Scientist: The target is a LytTR family DNA-binding domain-containing protein from Eubacteriales.

Target sequence: MVKIAVYDQRTDVVNRILCTLRLRYGYRVAARGFTDLESFREGLLLQWPPDIAVLNIAVDMDACIGTAKKIQEAYGRIPFIFLMDSYCELAKVFQVNTAACLKLPLQPVKMTAAVDHLMNEKKERDREVLLVKNQSGMELIPCEEIWSIGSCRHTVTVYGQKNIWKCYGKLDEMMERLPWYFLRCHQSWIVNMEKLKEVQNSYIEMDSAKRIPVSRNRCKTVRKFTEENFENMLENQEDKRIRICVSESEKAAHE

Starting minibinder: MSRREIERIALEVSGKRGRRVGRGIEKAKKMMNEEEFDLFVELAAEMYFDEPAKRAYAEMLAQ

Co-folded model of the target and the binder:
Amino acid sequence: MVKIAVYDQRTDVVNRILCTLRLRYGYRVAARGFTDLESFREGLLLQWPPDIAVLNIAVDMDACIGTAKKIQEAYGRIPFIFLMDSYCELAKVFQVNTAACLKLPLQPVKMTAAVDHLMNEKKERDREVLLVKNQSGMELIPCEEIWSIGSCRHTVTVYGQKNIWKCYGKLDEMMERLPWYFLRCHQSWIVNMEKLKEVQNSYIEMDSAKRIPVSRNRCKTVRKFTEENFENMLENQEDKRIRICVSESEKAAHE
Amino acid sequence: MSRREIERIALEVSGKRGRRVGRGIEKAKKMMNEEEFDLFVELAAEMYFDEPAKRAYAEMLAQ
Repeated sequence: MVKIAVYDQRTDVVNRILCTLRLRYGYRVAARGFTDLESFREGLLLQWPPDIAVLNIAVDMDACIGTAKKIQEAYGRIPFIFLMDSYCELAKVFQVNTAACLKLPLQPVKMTAAVDHLMNEKKERDREVLLVKNQSGMELIPCEEIWSIGSCRHTVTVYGQKNIWKCYGKLDEMMERLPWYFLRCHQSWIVNMEKLKEVQNSYIEMDSAKRIPVSRNRCKTVRKFTEENFENMLENQEDKRIRICVSESEKAAHE
Repeated sequence: MSRREIERIALEVSGKRGRRVGRGIEKAKKMMNEEEFDLFVELAAEMYFDEPAKRAYAEMLAQ
């Protein structure tokens, strides 16, 4: 069941969107509407984490983007659909994971097209599993449940948020089967870059507070991968959510 | 600036990720007058959010 939160100040617009979503998707979607931005923020942060968020940002774009950032900090890179009057401030929406911008007045077919695309992407993401071999046989681990993978001798340990799986295998072989957002940061460690909190010179901190070492010969690769795929945080080194390590040679080349 | 140049810049910006898209848009704003930028931002939004349209522009610009 995909949870969709909808914000617009106009009750009739919210109700029309909710009706459209419920009629098209039925039980596959749980949709909730909000007409007050503070209620939207507090409802989502305290009670009801969404999979997709729809916001009309035409009235107060900066407040809405600020709210979207707080939701993203709490729940990760959920996709946003923004409703707006014009694209003159389009650059501002790329501060969060924006999946669509739809011009007002809203055409229902454009809303459902954006939602159809996102539901298909979620379906594909939910199929991402790691097959592992252990003492009891074979086990399928959803990649979404994986924070890091560590090896010691012949044993591989898969670390989730609350679960730990011990299995057999090699990190090189696992990297070939893992989605693109997994990174080999150390000869003994793979990390899920969608679960990180902080990247530094010698370690990555996961959002679970676990620290994973970064080997010296991989530091540049980790930095490059993070810059290319997870925001260019090096240009804003004051960002507390992600800090990117910068090697002496890389820093000199940038200067 | 010609329309073709604006289309090329919009295609380049639409291929970026995350905050790099926004910074590319801000850079384009500094390079363009108001009419050019209005066209640019419409093209960039179309290309970024509509993959078939993006591919069509890429093919036309490669000729």

Colleague: All the structures and binding changes here are computed predictions, not measurements.

Scientist: The first variant makes V41L and A45V in the binder's third helix. V41 rests against the target's Y87 and L90, and A45 against Y87. What would you expect?

Colleague: Expect stronger binding, probably. L41 keeps both contacts, while V45 reaches L90 as well as Y87. Slightly larger nonpolar side chains seem to cover this patch better, though neither substitution can be credited alone. Both carry forward into the working design.

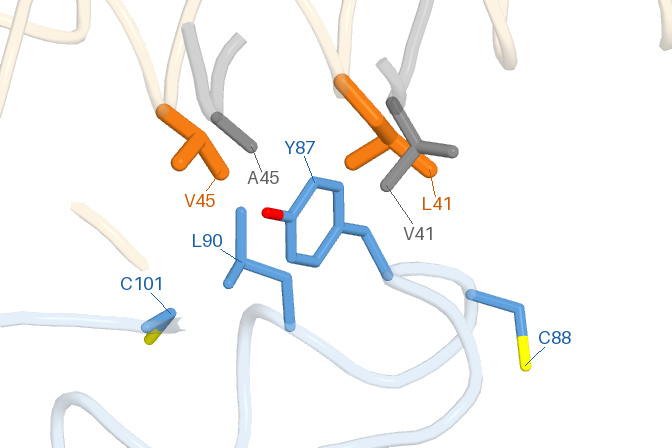
V41L and A45V beside target Y87 and L90, with old side chains gray, new ones orange and target residues blue. Only one of the repeated predictions is pictured each time, with dashes for its possible hydrogen bonds; the text counts only contacts that most of the models share.

Scientist: In the second helix, R20 forms a salt bridge with target E227, and G22 grazes A91 and F94. What's the likely effect of R20Q and G22M, together with V45Y at the target's Y87 and L90?

Colleague: Likely a large loss in binding. The variant has no reliable placement on the target, so its new contacts are unknown. Methionine and tyrosine are much bigger than what they replace, and either could crowd the interface.

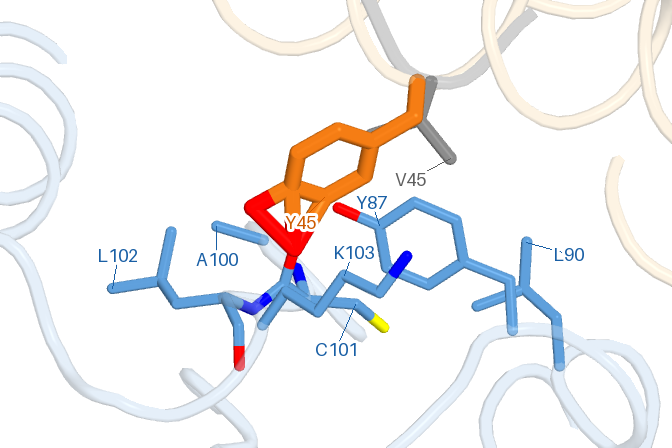
V45Y near target Y87, L90 and C101.

Scientist: Is R17W with I25L an upgrade? R17, in a binder loop, touches target N229 and lies near the similarly positive R77. I25, in the second helix, nestles against target L90, A91 and F94.

Colleague: No, a steep predicted downgrade, with no trustworthy bound structure. Tryptophan removes the like-charge pairing but adds a bulky ring, and leucine branches differently from isoleucine. Either shape might fit poorly.

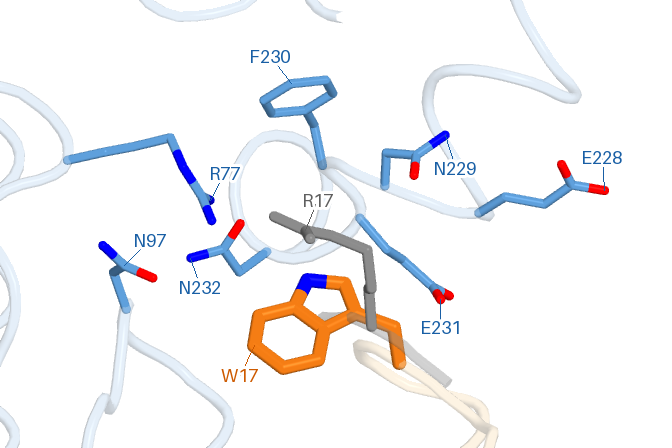
R17W near target R77, E228 and N229.

Scientist: What would you expect from R19Y, V21L and F49Y? In the second helix, R19 contacts target E231 and V21 contacts F94. F49, in the third, lies across target F94, T98, A99, A100 and C101.

Colleague: Expect much weaker binding. Where this variant sits is uncertain. If the fit around target F94 is snug, there may be no room for leucine's extra carbon or tyrosine's hydroxyl, which is also costly to bury without a hydrogen-bond partner.

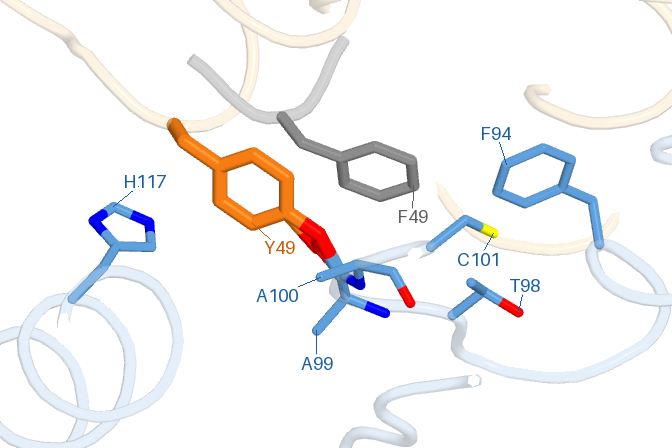
F49Y beside target F94 and T98 through C101.

Scientist: What's the likely effect of G22Y and F49I? G22 only brushes target A91 and F94, while F49 covers F94 and the stretch from T98 to C101.

Colleague: Likely a large loss in binding, and no dependable contacts emerge. Tyrosine may be too big for the gap above glycine, and isoleucine may not cover the surface that a flat aromatic ring does.

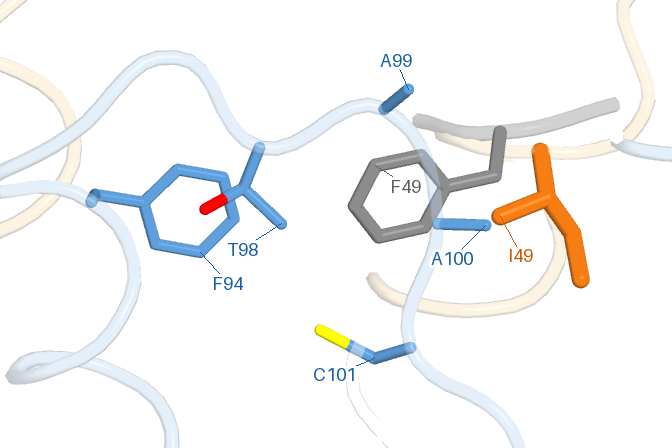
F49I, overlaid on the working design's pose, near target F94 and T98 through C101.

Scientist: Is E26D with E42Q an upgrade? E26, in the second helix, skims target A91. E42, in the third, leans on target Y87 and forms a salt bridge with K103.

Colleague: No, a predicted downgrade. D26 still skims A91, but Q42 makes only faint contact with Y87 and K103. Glutamine has glutamate's size without its charge, so the lost salt bridge is a plausible cause, though D26 may contribute.

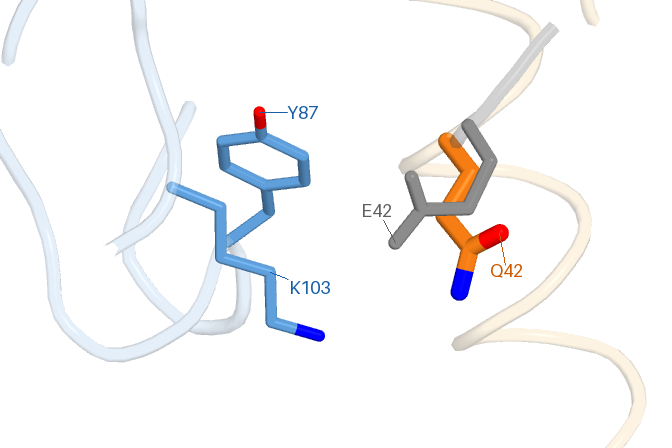
E42Q beside target Y87 and K103.

Scientist: R20 pairs with target E227, while V21 and F49 share F94, and F49 extends along T98 to C101. What would you expect from R20L, V21A and F49Y?

Colleague: Expect far weaker binding, with no clear docking position. Leucine cannot form a salt bridge, and alanine offers F94 less surface. F49Y again appears in a poor variant, which casts suspicion on its hydroxyl without isolating it.

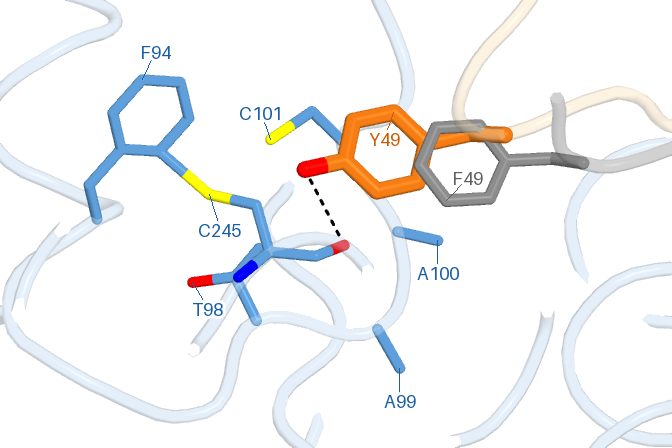
F49Y among target F94, A99, A100 and C101.

Scientist: What's the likely effect of V21F and R23I in the second helix? V21 sits against target F94, and R23 just reaches E231.

Colleague: Likely a large loss in binding, and the bound arrangement is unresolved. Variants with alanine, leucine or phenylalanine at binder position 21 all fare badly. Valine may be the size that fits, although each comes with other substitutions.

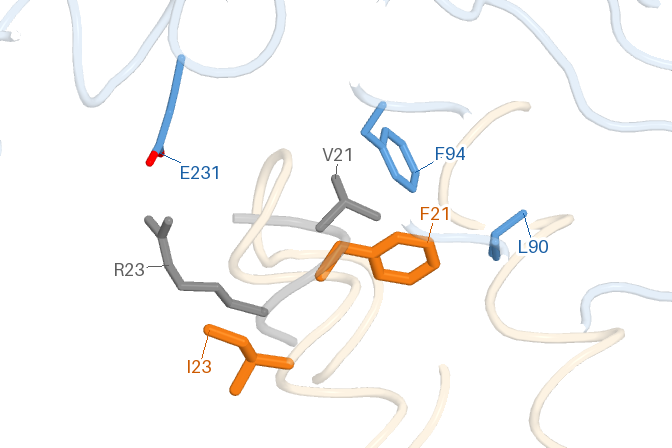
V21F and R23I near target L90, F94 and E231.

Scientist: Is R17V with L41F an upgrade? R17 touches target N229 near the positive R77, and L41 rests on Y87 and L90.

Colleague: No, a severe predicted downgrade, without a credible placement. Removing the charge near R77 is again not enough. Valine may be too short for the loop contact, or phenylalanine too bulky beside target Y87.

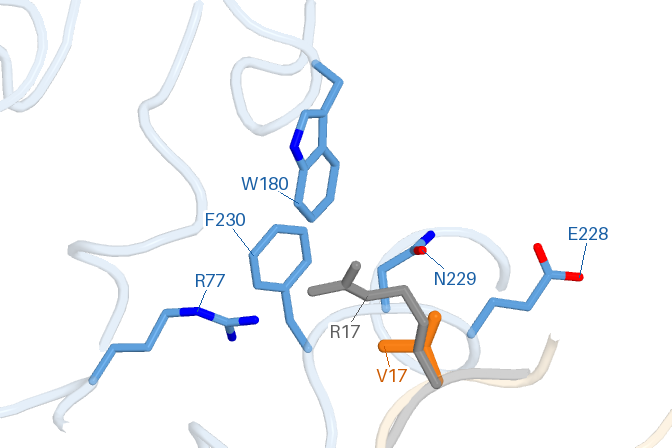
R17V, overlaid on the working design's pose, near target R77 and N229.

Scientist: What would you expect from R19E and L41I? R19 lies against target E231, and L41 against Y87 and L90.

Colleague: Expect weaker binding, likely. I41 keeps both contacts and binder E26 settles onto target A91, but E19 only grazes F94, Q95, E231 and E235. Those two target glutamates may repel the new negative charge, and isoleucine's shape could matter too.

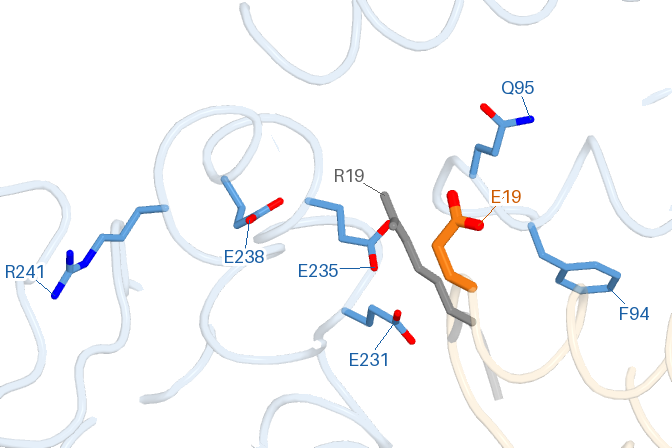
R19E near target F94, Q95, E231 and E235.

Scientist: What's the likely effect of R17K, M31E and Y48L? R17 contacts target N229 close to R77. M31, in the second helix, has no lasting target contact, and Y48, in the third, rests on target F94.

Colleague: Likely a large gain in binding. K17 lies against target E228, and the close approach to R77 is gone. L48 keeps F94, E31 has no lasting contact either, and binder E26 settles onto A91. Lysine may find a friendlier charge environment, and leucine may suit F94 better, but the effects can't be separated. All three join the working design.

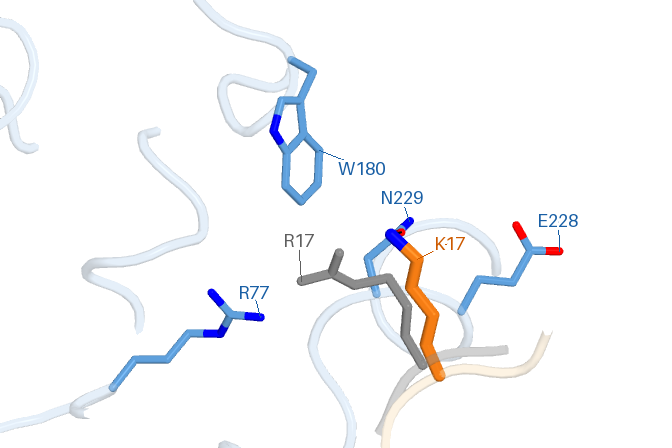
R17K near target R77, E228 and N229.

Scientist: Is combining R19K, L41M and E42Q an upgrade on that? R19 now brushes target F94, E235 and N236. L41 contacts Y87 and L90, and E42 touches Y87 while pairing with K103.

Colleague: No, a large predicted downgrade. K19 contacts target E235 and forms a salt bridge with D239, R20 gains E231, and M41 keeps its partners. But Q42 has no stable contact, and binder I25 and V45 both lose target L90. The new contacts apparently can't make up for looser nonpolar packing and the missing K103 bridge.

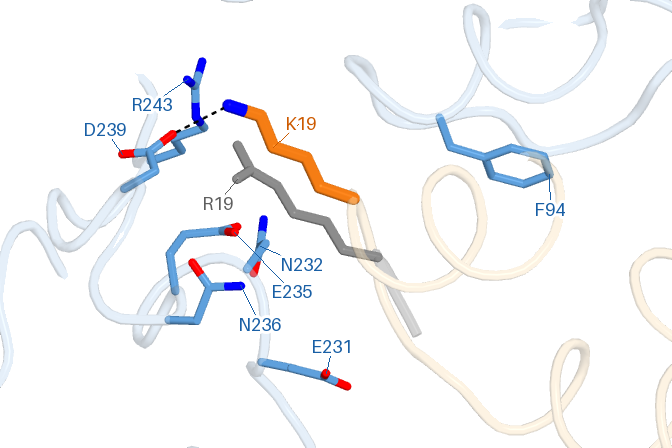
R19K near target E235, N236 and D239.

Scientist: In the working design, R23 forms salt bridges with target E231 and E238, L41 meets Y87 and L90, and F49 covers F94 and T98 to C101. What would you expect from R23G, L41F and F49R?

Colleague: Expect much weaker binding, with no convincing bound structure. Glycine gives up the bridges and can loosen a helix, phenylalanine may crowd its site, and arginine brings charge to a largely nonpolar patch. Any of these could contribute.

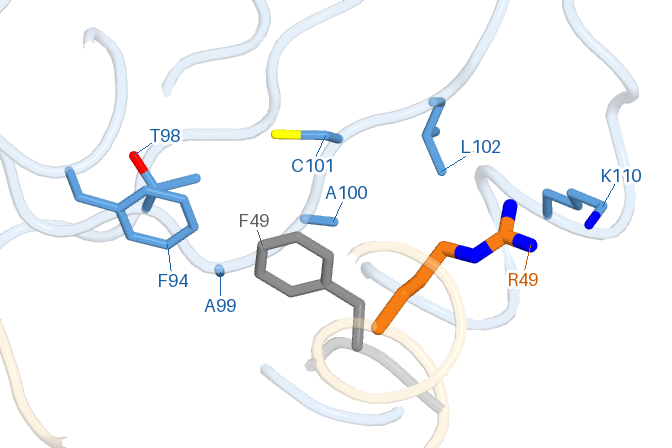
F49R, overlaid on the working design's pose, near target F94 and T98 through C101.

Scientist: What's the likely effect of K17R, E26Q and L41M? K17 touches target E228, E26 touches A91, and L41 touches Y87 and L90.

Colleague: Likely a large loss in binding, and the placement is uncertain. The contacts don't explain it, since R17 and M41 each appear in other designs that dock. Conservative substitutions can apparently be costly in combination.

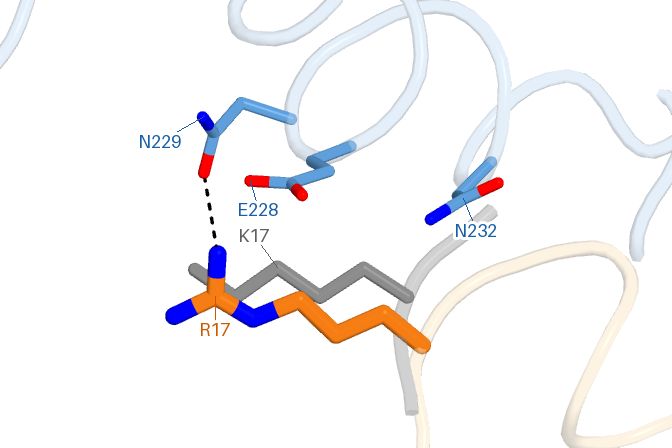
K17R near target E228, N229 and N232.

Scientist: Is the set R20E, G22A and R23E an upgrade? R20 pairs with target E227, R23 with E231 and E238, and G22 grazes A91 and F94.

Colleague: No, more of a sidegrade in predicted binding, so the working design stays. Neither new glutamate holds a contact, and binder K17 loses E228, while A22 fits against target A91. Either those salt bridges add little, or alanine's packing offsets their loss.

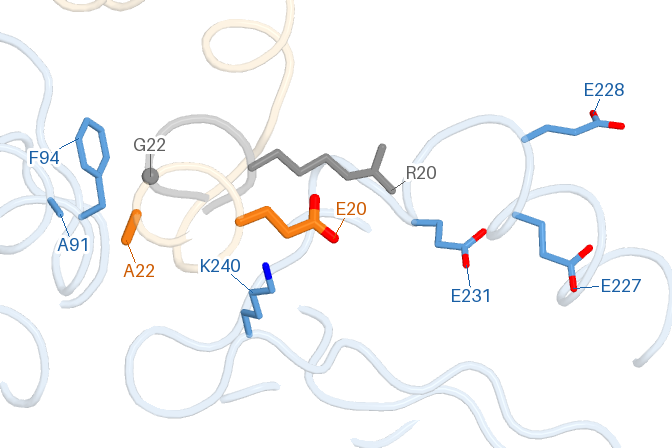
R20E and G22A near target A91, F94 and E227.

Scientist: Which design comes out best overall?

Colleague: The one carrying R17K, M31E, V41L, A45V and Y48L. It is predicted to bind far better than the start, with a confidently modelled interface.

Its sequence: MSRREIERIALEVSGKKGRRVGRGIEKAKKEMNEEEFDLFLELAVEMLFDEPAKRAYAEMLAQ

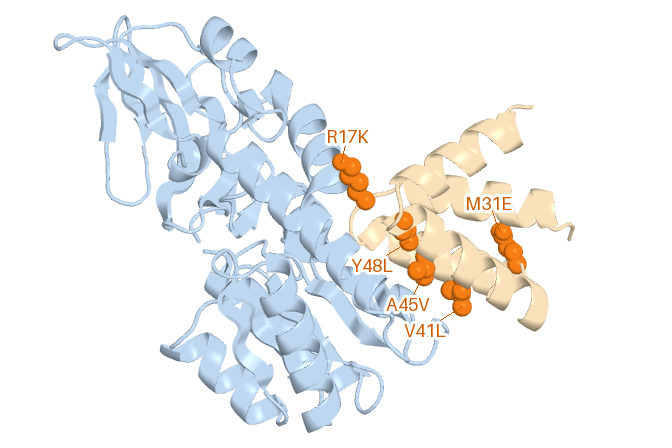
The final complex, with the target pale blue, the binder pale orange and side chains that differ from the start as orange spheres.

Scientist: So what does this target want from a binder?

Colleague: The predictions favor closely fitted nonpolar side chains over its Y87, L90, A91 and F94. On the binder, that means medium-sized aliphatic residues, V21, I25, L41, V45 and L48, plus an aromatic F49 reaching along target T98 to C101. Around that core, they favor an acidic E42 opposite target K103, and the best design has K17 beside target E228. Binder R20 and R23 pair with target glutamates but appear replaceable, at least alongside G22A.

Because the substitutions come in groups, advice on single positions is an inference. Still, the predictions argue against bulky residues at binder positions 22 and 45, an aromatic ring at 41, resizing V21, replacing F49 or neutralizing E42.